# Swapping side chains in a minibinder against a 5-nitroimidazole resistance protein

The target is a 5-nitroimidazole antibiotic resistance protein from Lactobacillaceae.

Target sequence: MSKQDTVTDIPTINHVLDQCETIHLGLRDGERVYVVPVHFAYEEHQGHYTFYFHGGPHGRRYELVKKTHYAAFELNSGQQLRDGGSIACNWSANYASVLGEGHVDLLESNQDKLAALKLMMKQYTGRTDFEFPEEHLQYVQVYKLTATELSCRVHRKK

Starting binder sequence: MARELTLEEKFDVVLYWGNLFATPEELREDVEFARRLIAGDPDAIRAFDEFVEDNERRERAAQ

A model of the two together, with the target as the first chain:
């Protein structure tokens, strides 16, 4: 990938993230690496990125986060081929991606869980008027990934 | 947050989030976990109970 595809402009990075539905997490399991796609929400404050995702009372993700508290991640907006007709080099692909890694915490307080869940609903539905019964929050796990590294690449036709 | 949910309500909460915030693979995993709970799988029950206790412990510590 060429250096000129690298994006550092925060509004452009956020635009890319707004187009993504899935974050792909890389979690270490000893010598093995576990990759899992999850739905997410994010926040950005002065170039510092935080991602939120959810999980239930089971599975490898919950256990690995409790052990490692760290994850790598990738997001992409999907690839769109541009038709170049009969000449192969006229074909091109547009794409955007964000890669990074960071610390993963299990949210502790119901208030923090509620705030993150509302953000996820806003990102997916555009609405902010959902009710979250307090008694449900103890049966939900919300994760917070604080990015320590993040890079963005955008490739559009030349 | 006083009320303890019934077992059926606990399943509903798990499956609600699985339908809403889950990828297809996560949804499949959530459904399989729910089936194991309904069938009385002791490993699934233990995992569920530990998850809830961990959450309660963390909530108490955050207060």

Every structure and binding effect here is computed, and none is measured.

## Trial 1: Thr23Leu and Glu59Arg

Problem: What do Thr23Leu, in a loop, and Glu59Arg, in helix 3, do to the starting binder?

Solution: Predicted affinity decreases, so the starting design remains the incumbent, the best so far. Binder Thr23 and Glu59 originally hydrogen-bond to the target backbone at Pro37 and Asn110, respectively. Removing a hydroxyl and reversing a charge could disturb those bonds, but the variant cannot be placed reliably enough to tell.

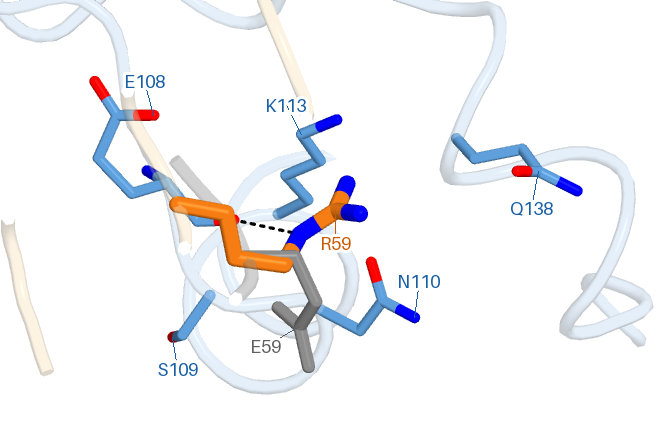
Glu59Arg is shown with the old side chain gray, the new one orange, and target residues including Glu108 and Asn110 blue. Only one of the repeated predictions is pictured each time, with dashes for its possible hydrogen bonds; the text goes by what most predictions agree on, which may be fewer bonds.

## Trial 2: Phe21Trp, Phe48Leu and Phe51Glu

Problem: How does the binder respond to Phe21Trp, Phe48Leu and Phe51Glu?

Solution: These swaps are predicted to destabilize the complex. In the incumbent, loop residue Phe21 rests against target His54, Leu117, Met120 and Met121, while Phe48 and Phe51 of helix 3 share target Pro57 and Tyr139. A charge in that largely nonpolar patch is plausibly costly, though the variant's pose is uncertain.

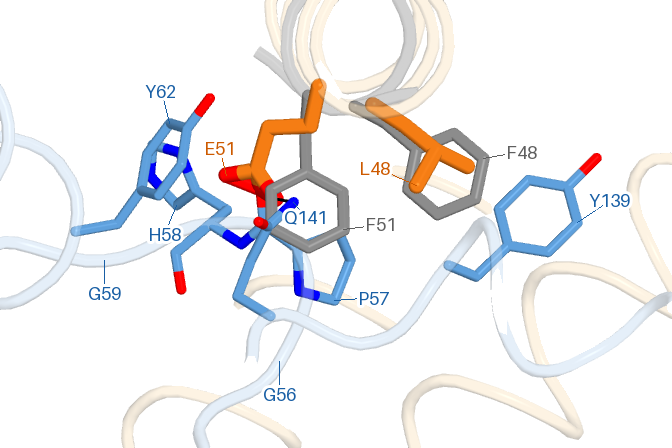
Phe51Glu and Phe48Leu appear with target Pro57, Tyr62 and Tyr139.

## Trial 3: Val13Tyr, Phe21Leu and Ala22Gly

Problem: What follows from Val13Tyr in helix 1, with Phe21Leu and Ala22Gly in the loop after it?

Solution: Predicted affinity increases greatly, and this variant becomes the incumbent. Binder Tyr13 keeps valine's contact with target Tyr139 and also reaches His136. Binder Leu21 gives up the two target methionines but forms a backbone hydrogen bond to target His39, which Gly22 only grazes.

Nearby, binder Tyr16 and Trp17 also engage target His136, although binder Val14 and Phe48 leave target Pro57. An aromatic cluster around the histidine may explain the gain, but no swap is tested alone.

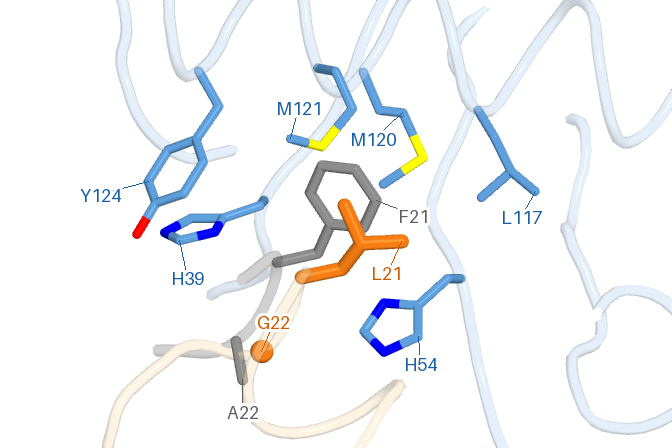
Phe21Leu and Ala22Gly appear with target His39, His54 and Leu117.

## Trial 4: Ile45Val, Asn55Gln and Glu59His

Problem: How do Ile45Val, Asn55Gln and Glu59His, all in helix 3, affect the complex?

Solution: They are predicted to destabilize it severely, and no dependable pose emerges. Binder Ile45 has no lasting target contact, whereas Asn55 hydrogen-bonds to target Gln141 and the backbone of Gln138 and Val140. Glutamine's extra methylene may upset that geometry.

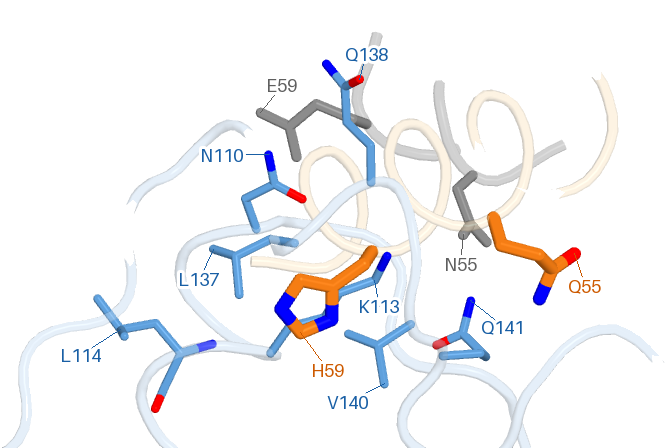
Asn55Gln and Glu59His are laid onto the earlier pose beside target Asn110, Gln138 and Gln141.

## Trial 5: Val52Ala and Glu59His

Problem: What if Glu59His is paired with Val52Ala instead?

Solution: The pair is predicted to stabilize the complex, and both swaps are carried forward. The smaller binder Ala52 still touches target Tyr139. Binder His59 preserves the hydrogen bonds to the backbone of target Glu108 and Asn110, while removing a negative charge near target Glu134. Relief of that repulsion is a reasonable explanation, though alanine's preference for helices could also contribute.

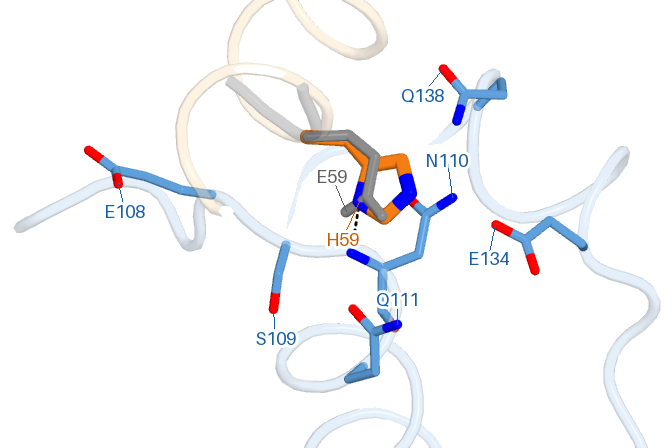
Glu59His appears with target Glu108, Asn110 and Glu134.

## Trial 6: Ala47Ile and Asn55Gln

Problem: What happens when Ala47Ile and Asn55Gln enlarge two side chains of helix 3?

Solution: Predicted affinity decreases sharply. Binder Ile47 settles against target Pro57, which alanine hardly reaches. Binder Gln55 hydrogen-bonds to target Lys113 and Gln141 but lacks asparagine's bonds to the backbone of Gln138 and Val140. Binder Trp17 also leaves target Tyr139. These losses may outweigh the added packing.

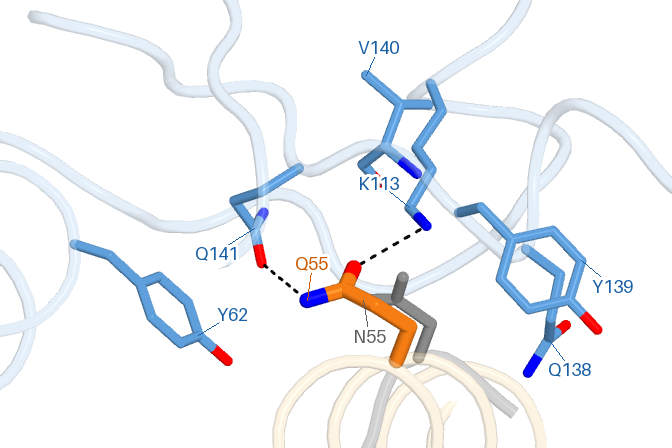
Asn55Gln appears with target Lys113, Gln138, Val140 and Gln141.

## Trial 7: Phe51Trp, Ala52Leu and Asn55Ser

Problem: How does helix 3 fare with Phe51Trp, Ala52Leu and Asn55Ser?

Solution: A large destabilization is predicted. In the incumbent, Phe51 fits between target Gly56, Pro57 and the stretch from Tyr139 to Gln141, with binder Ala52 also against Tyr139. Two bulkier residues might crowd this site while serine shortens the polar reach at position 55, but there is no trustworthy pose to confirm it.

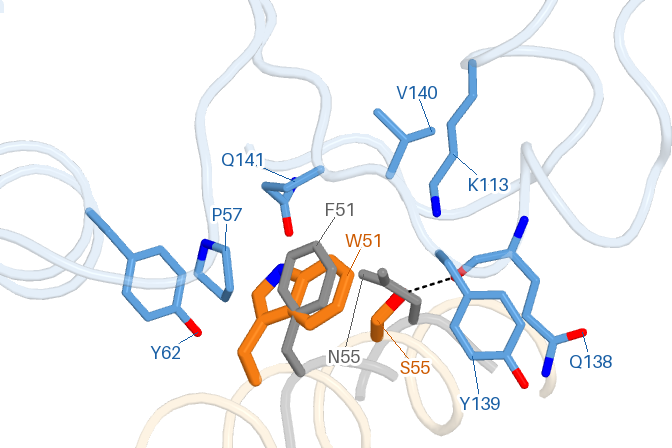
Phe51Trp and Asn55Ser appear with target Pro57, Tyr139 and Gln141.

## Trial 8: Tyr13Asn, Thr23Tyr and Arg58Met

Problem: What is the combined effect of Tyr13Asn, Thr23Tyr and Arg58Met?

Solution: Predicted affinity decreases greatly. Binder Asn13 keeps target Tyr139 but loses His136. Binder Tyr23 trades target Val38 for Thr22 and Pro37, and binder Met58 adds target Leu106. The salt bridge from binder Arg3 to target Glu135 disappears. The new contacts may be poor compensation for a looser hold around target His136.

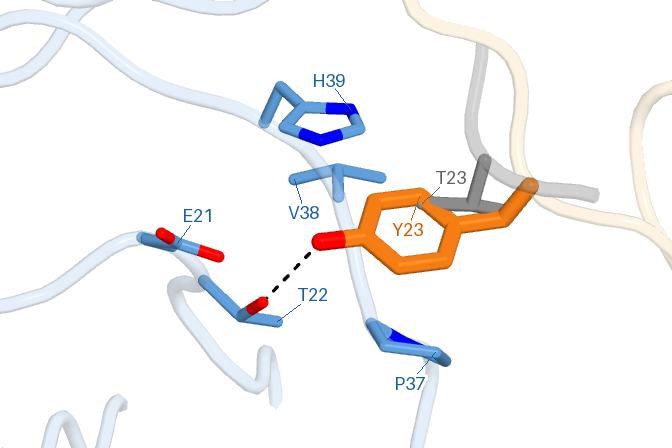
Thr23Tyr appears with target Thr22, Pro37 and His39.

## Trial 9: Thr23Asp, Asn55Val and His59Arg

Problem: Where do Thr23Asp, Asn55Val and His59Arg leave the design?

Solution: They are predicted to destabilize the complex strongly, leaving its arrangement unresolved. Valine cannot make the side-chain hydrogen bonds of binder Asn55, and aspartate brings a charge to where binder Thr23 meets target Val38 and His39. Either could be costly, as could the arginine.

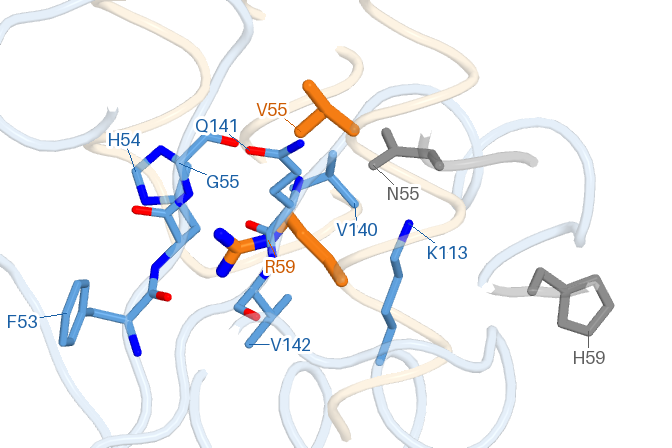
Asn55Val and His59Arg are laid onto the earlier pose with target Lys113, Val140 and Gln141.

## Trial 10: Leu21Ala, Gly22Gln and Thr23Gln

Problem: What comes of rewriting the loop with Leu21Ala, Gly22Gln and Thr23Gln?

Solution: The result is a steep decrease in predicted affinity. Binder Ala21 touches target His39 and Tyr124 in place of His54 and Leu117, and binder Gln22 finds no steady partner. Binder Gln23 hydrogen-bonds to target Thr22 but leaves His39. The loop may need leucine's nonpolar bulk, glycine's backbone freedom, or both.

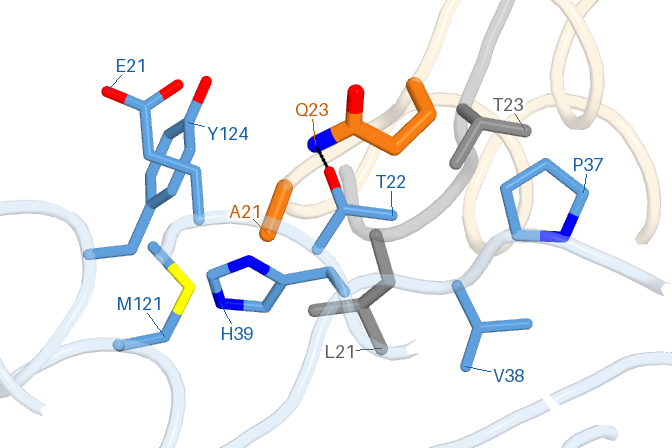
Thr23Gln and Leu21Ala appear with target Thr22, Val38, His39 and Tyr124.

## Trial 11: Met1Ala, Glu26Thr and Arg58Lys

Problem: How do Met1Ala, Glu26Thr and Arg58Lys compare with the incumbent's residues?

Solution: Predicted affinity decreases. In helix 2, binder Glu26 lies against target Val38 and forms a salt bridge with Arg61, whereas threonine merely touches that arginine. Binder Lys58 retains target Glu108, and position 1 makes no lasting contact either way. The missing salt bridge is the likeliest cause, although it is not isolated.

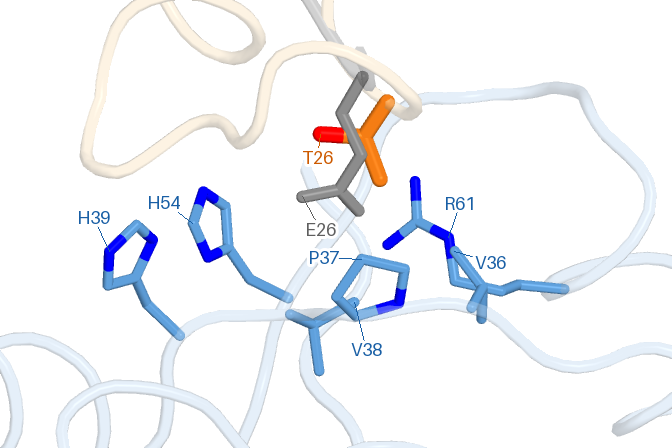
Glu26Thr appears with target Val38 and Arg61.

## Trial 12: Tyr16Phe, Phe51Trp and Asn55Ser

Problem: What do Phe51Trp and Asn55Ser do alongside Tyr16Phe in helix 1?

Solution: The combination is predicted to destabilize the complex greatly. Binder Phe16 still meets target His136. Binder Trp51 exchanges target Gly56 for Tyr62 and hydrogen-bonds to Gln141. Binder Ser55 bonds to target Lys113 and the Gln138 backbone but loses Val140 and Gln141, and binder Arg3 loses its salt bridge. With gains and losses so mixed, the contacts do not readily explain the size of the drop.

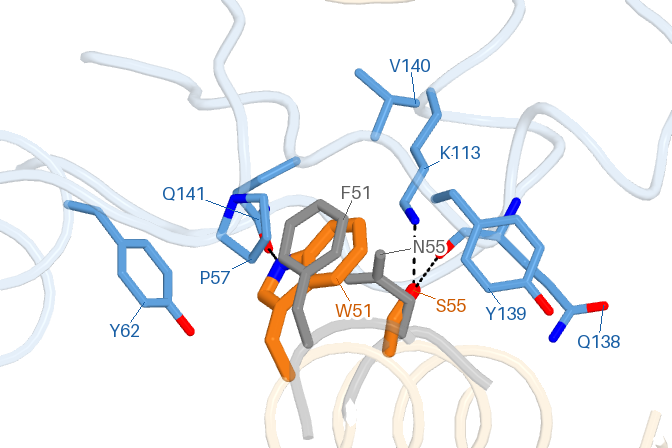
Phe51Trp and Asn55Ser appear with target Tyr62, Lys113, Gln138 and Gln141.

## Trial 13: Ala47Ile, Asn55Gln and Glu56Arg

Problem: What happens when Ala47Ile and Asn55Gln come with Glu56Arg?

Solution: Predicted affinity increases, and all three swaps enter the incumbent. Binder Glu56 only brushes target Gln138, but Arg56 lies against it and forms a hydrogen bond. Binder Ile47 again meets target Pro57, while Gln55 bonds to target Lys113 and Gln141 and now also contacts Gln138 and Val140.

This variant differs from that of trial 6 only by Glu56Arg, so that swap accounts for the reversal in this background. Arginine may secure target Gln138 and help seat the neighboring binder glutamine.

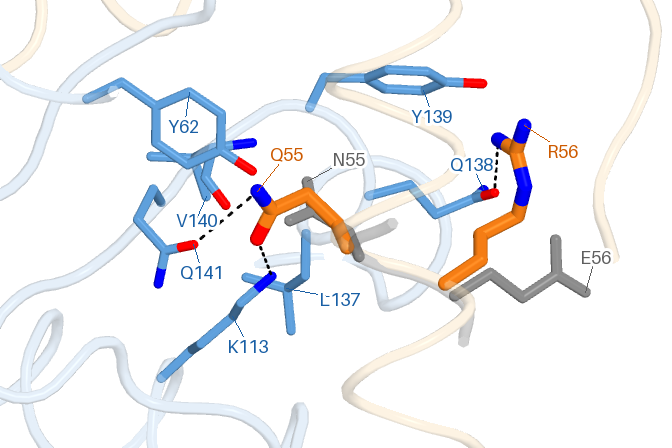
Asn55Gln and Glu56Arg appear with target Lys113, Gln138, Val140 and Gln141.

## Trial 14: Phe33Tyr and Ile47Val

Problem: What is the effect of Phe33Tyr in helix 2 and Ile47Val in helix 3?

Solution: These small changes are predicted to destabilize the complex severely. Binder Tyr33 keeps phenylalanine's contacts with target Pro57 and His58, but the shorter Val47 scarcely reaches them. The salt bridge from binder Asp54 to target Lys66 also goes. Looser packing or a poorly accommodated hydroxyl could be responsible.

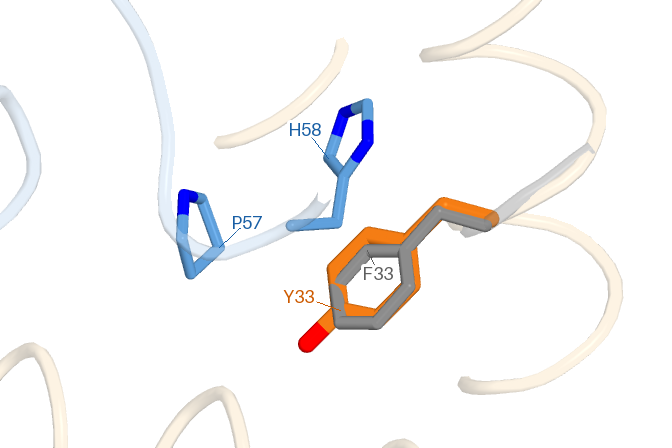
Phe33Tyr appears with target Pro57 and His58.

## Trial 15: Tyr16Asp and Ala52Thr

Problem: How does the complex respond to Tyr16Asp and Ala52Thr?

Solution: Its predicted affinity decreases. Binder Tyr16 offers target His136 both packing and a hydrogen bond, and aspartate supplies neither. Binder Thr52 adds contact with target Gln138, and binder Tyr13 picks up a bond to target His136, but these apparently do not replace the lost ring.

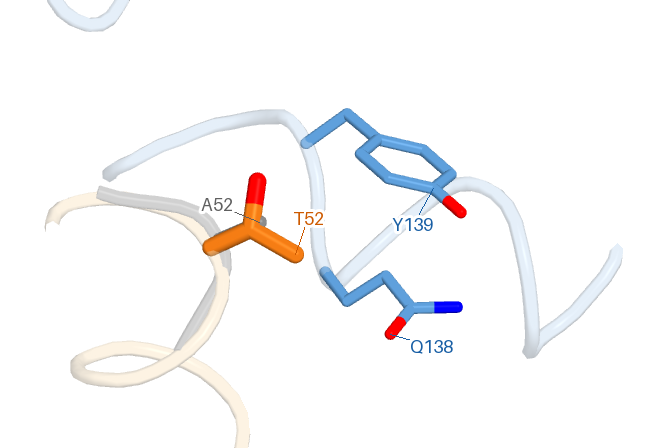
Ala52Thr appears with target Gln138 and Tyr139.

## Trial 16: Glu26Leu, Phe51Met and Ala62Tyr

Problem: What results from Glu26Leu, Phe51Met and Ala62Tyr?

Solution: A large decrease in affinity is predicted, and the new contacts cannot be assigned with confidence. Leucine cannot reproduce the salt bridge from binder Glu26 to target Arg61, and methionine lacks the flat ring of binder Phe51. Tyrosine might also crowd target Glu108 and Ser109, where binder Ala62 sits.

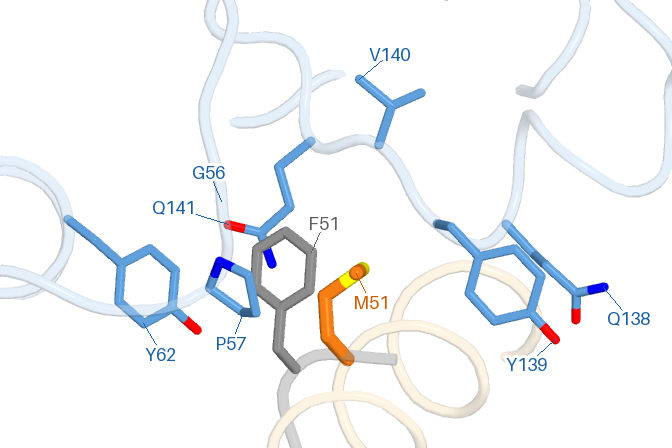
Phe51Met appears with target Pro57, Tyr62 and Tyr139.

## Trial 17: Phe51Trp and His59Ala

Problem: What does Phe51Trp do when paired with His59Ala?

Solution: Together they are predicted to destabilize the complex strongly, with no reliable pose. Alanine removes the ring that binder His59 rests against target Asn110. Every variant carrying Trp51 fares poorly, which suggests that its site suits the smaller phenylalanine, although other swaps always accompany it.

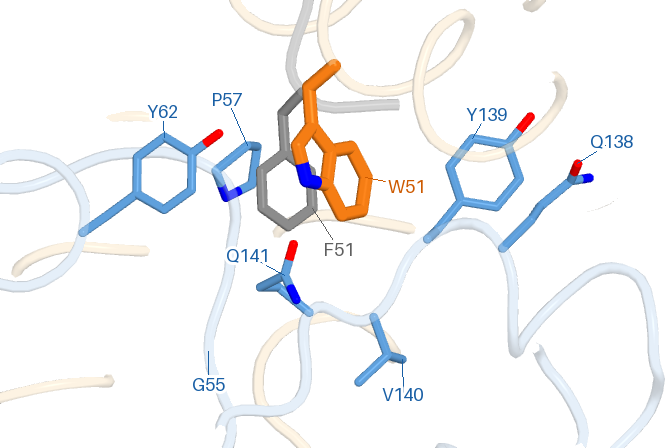
Phe51Trp appears with target Pro57, Tyr62, Tyr139 and Gln141.

## The resulting design

The best design is the incumbent from trial 13, with predicted affinity far above that of the start and a confidently modelled interface. It carries Val13Tyr, Phe21Leu, Ala22Gly, Ala47Ile, Val52Ala, Asn55Gln, Glu56Arg and Glu59His.

Final binder sequence: MARELTLEEKFDYVLYWGNLLGTPEELREDVEFARRLIAGDPDAIRIFDEFAEDQRRRHRAAQ

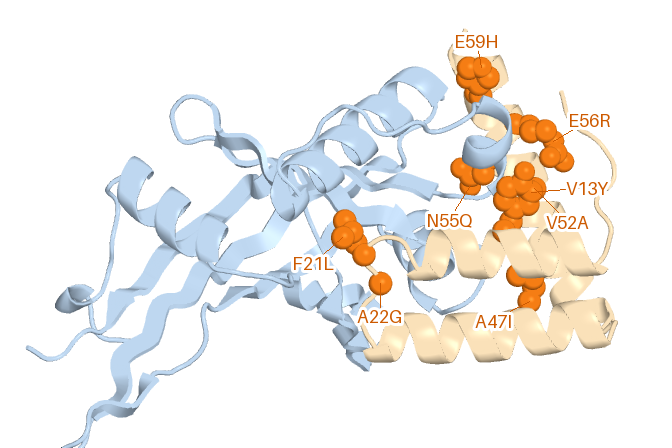
The whole final complex shows the target in pale blue and the binder in pale orange, with side chains changed from the start as orange spheres.

## What does this target want from a binder?

The predictions favor aromatic residues on helix 1, with Tyr13, Tyr16 and Trp17 gathered around target His136. In the following loop they favor nonpolar Leu21, which ends up against target Met120, Met121 and Tyr124, then small Gly22 and Thr23. On helix 2, an acidic residue at position 26 complements target Arg61.

Target Pro57 is best covered by binder Phe33, Ile47 and Phe51, the last also reaching target Tyr139. Farther along helix 3, the preferred residues are small Ala52, hydrogen-bonding Gln55 together with Arg56, and His59 against target Asn110.

The predictions disfavor replacing Phe51, removing the rings at binder positions 13 and 16, losing the charge at 26, or introducing Gln55 without Arg56. Because the swaps come in groups, these preferences are mostly inferences, with Glu56Arg the most directly supported.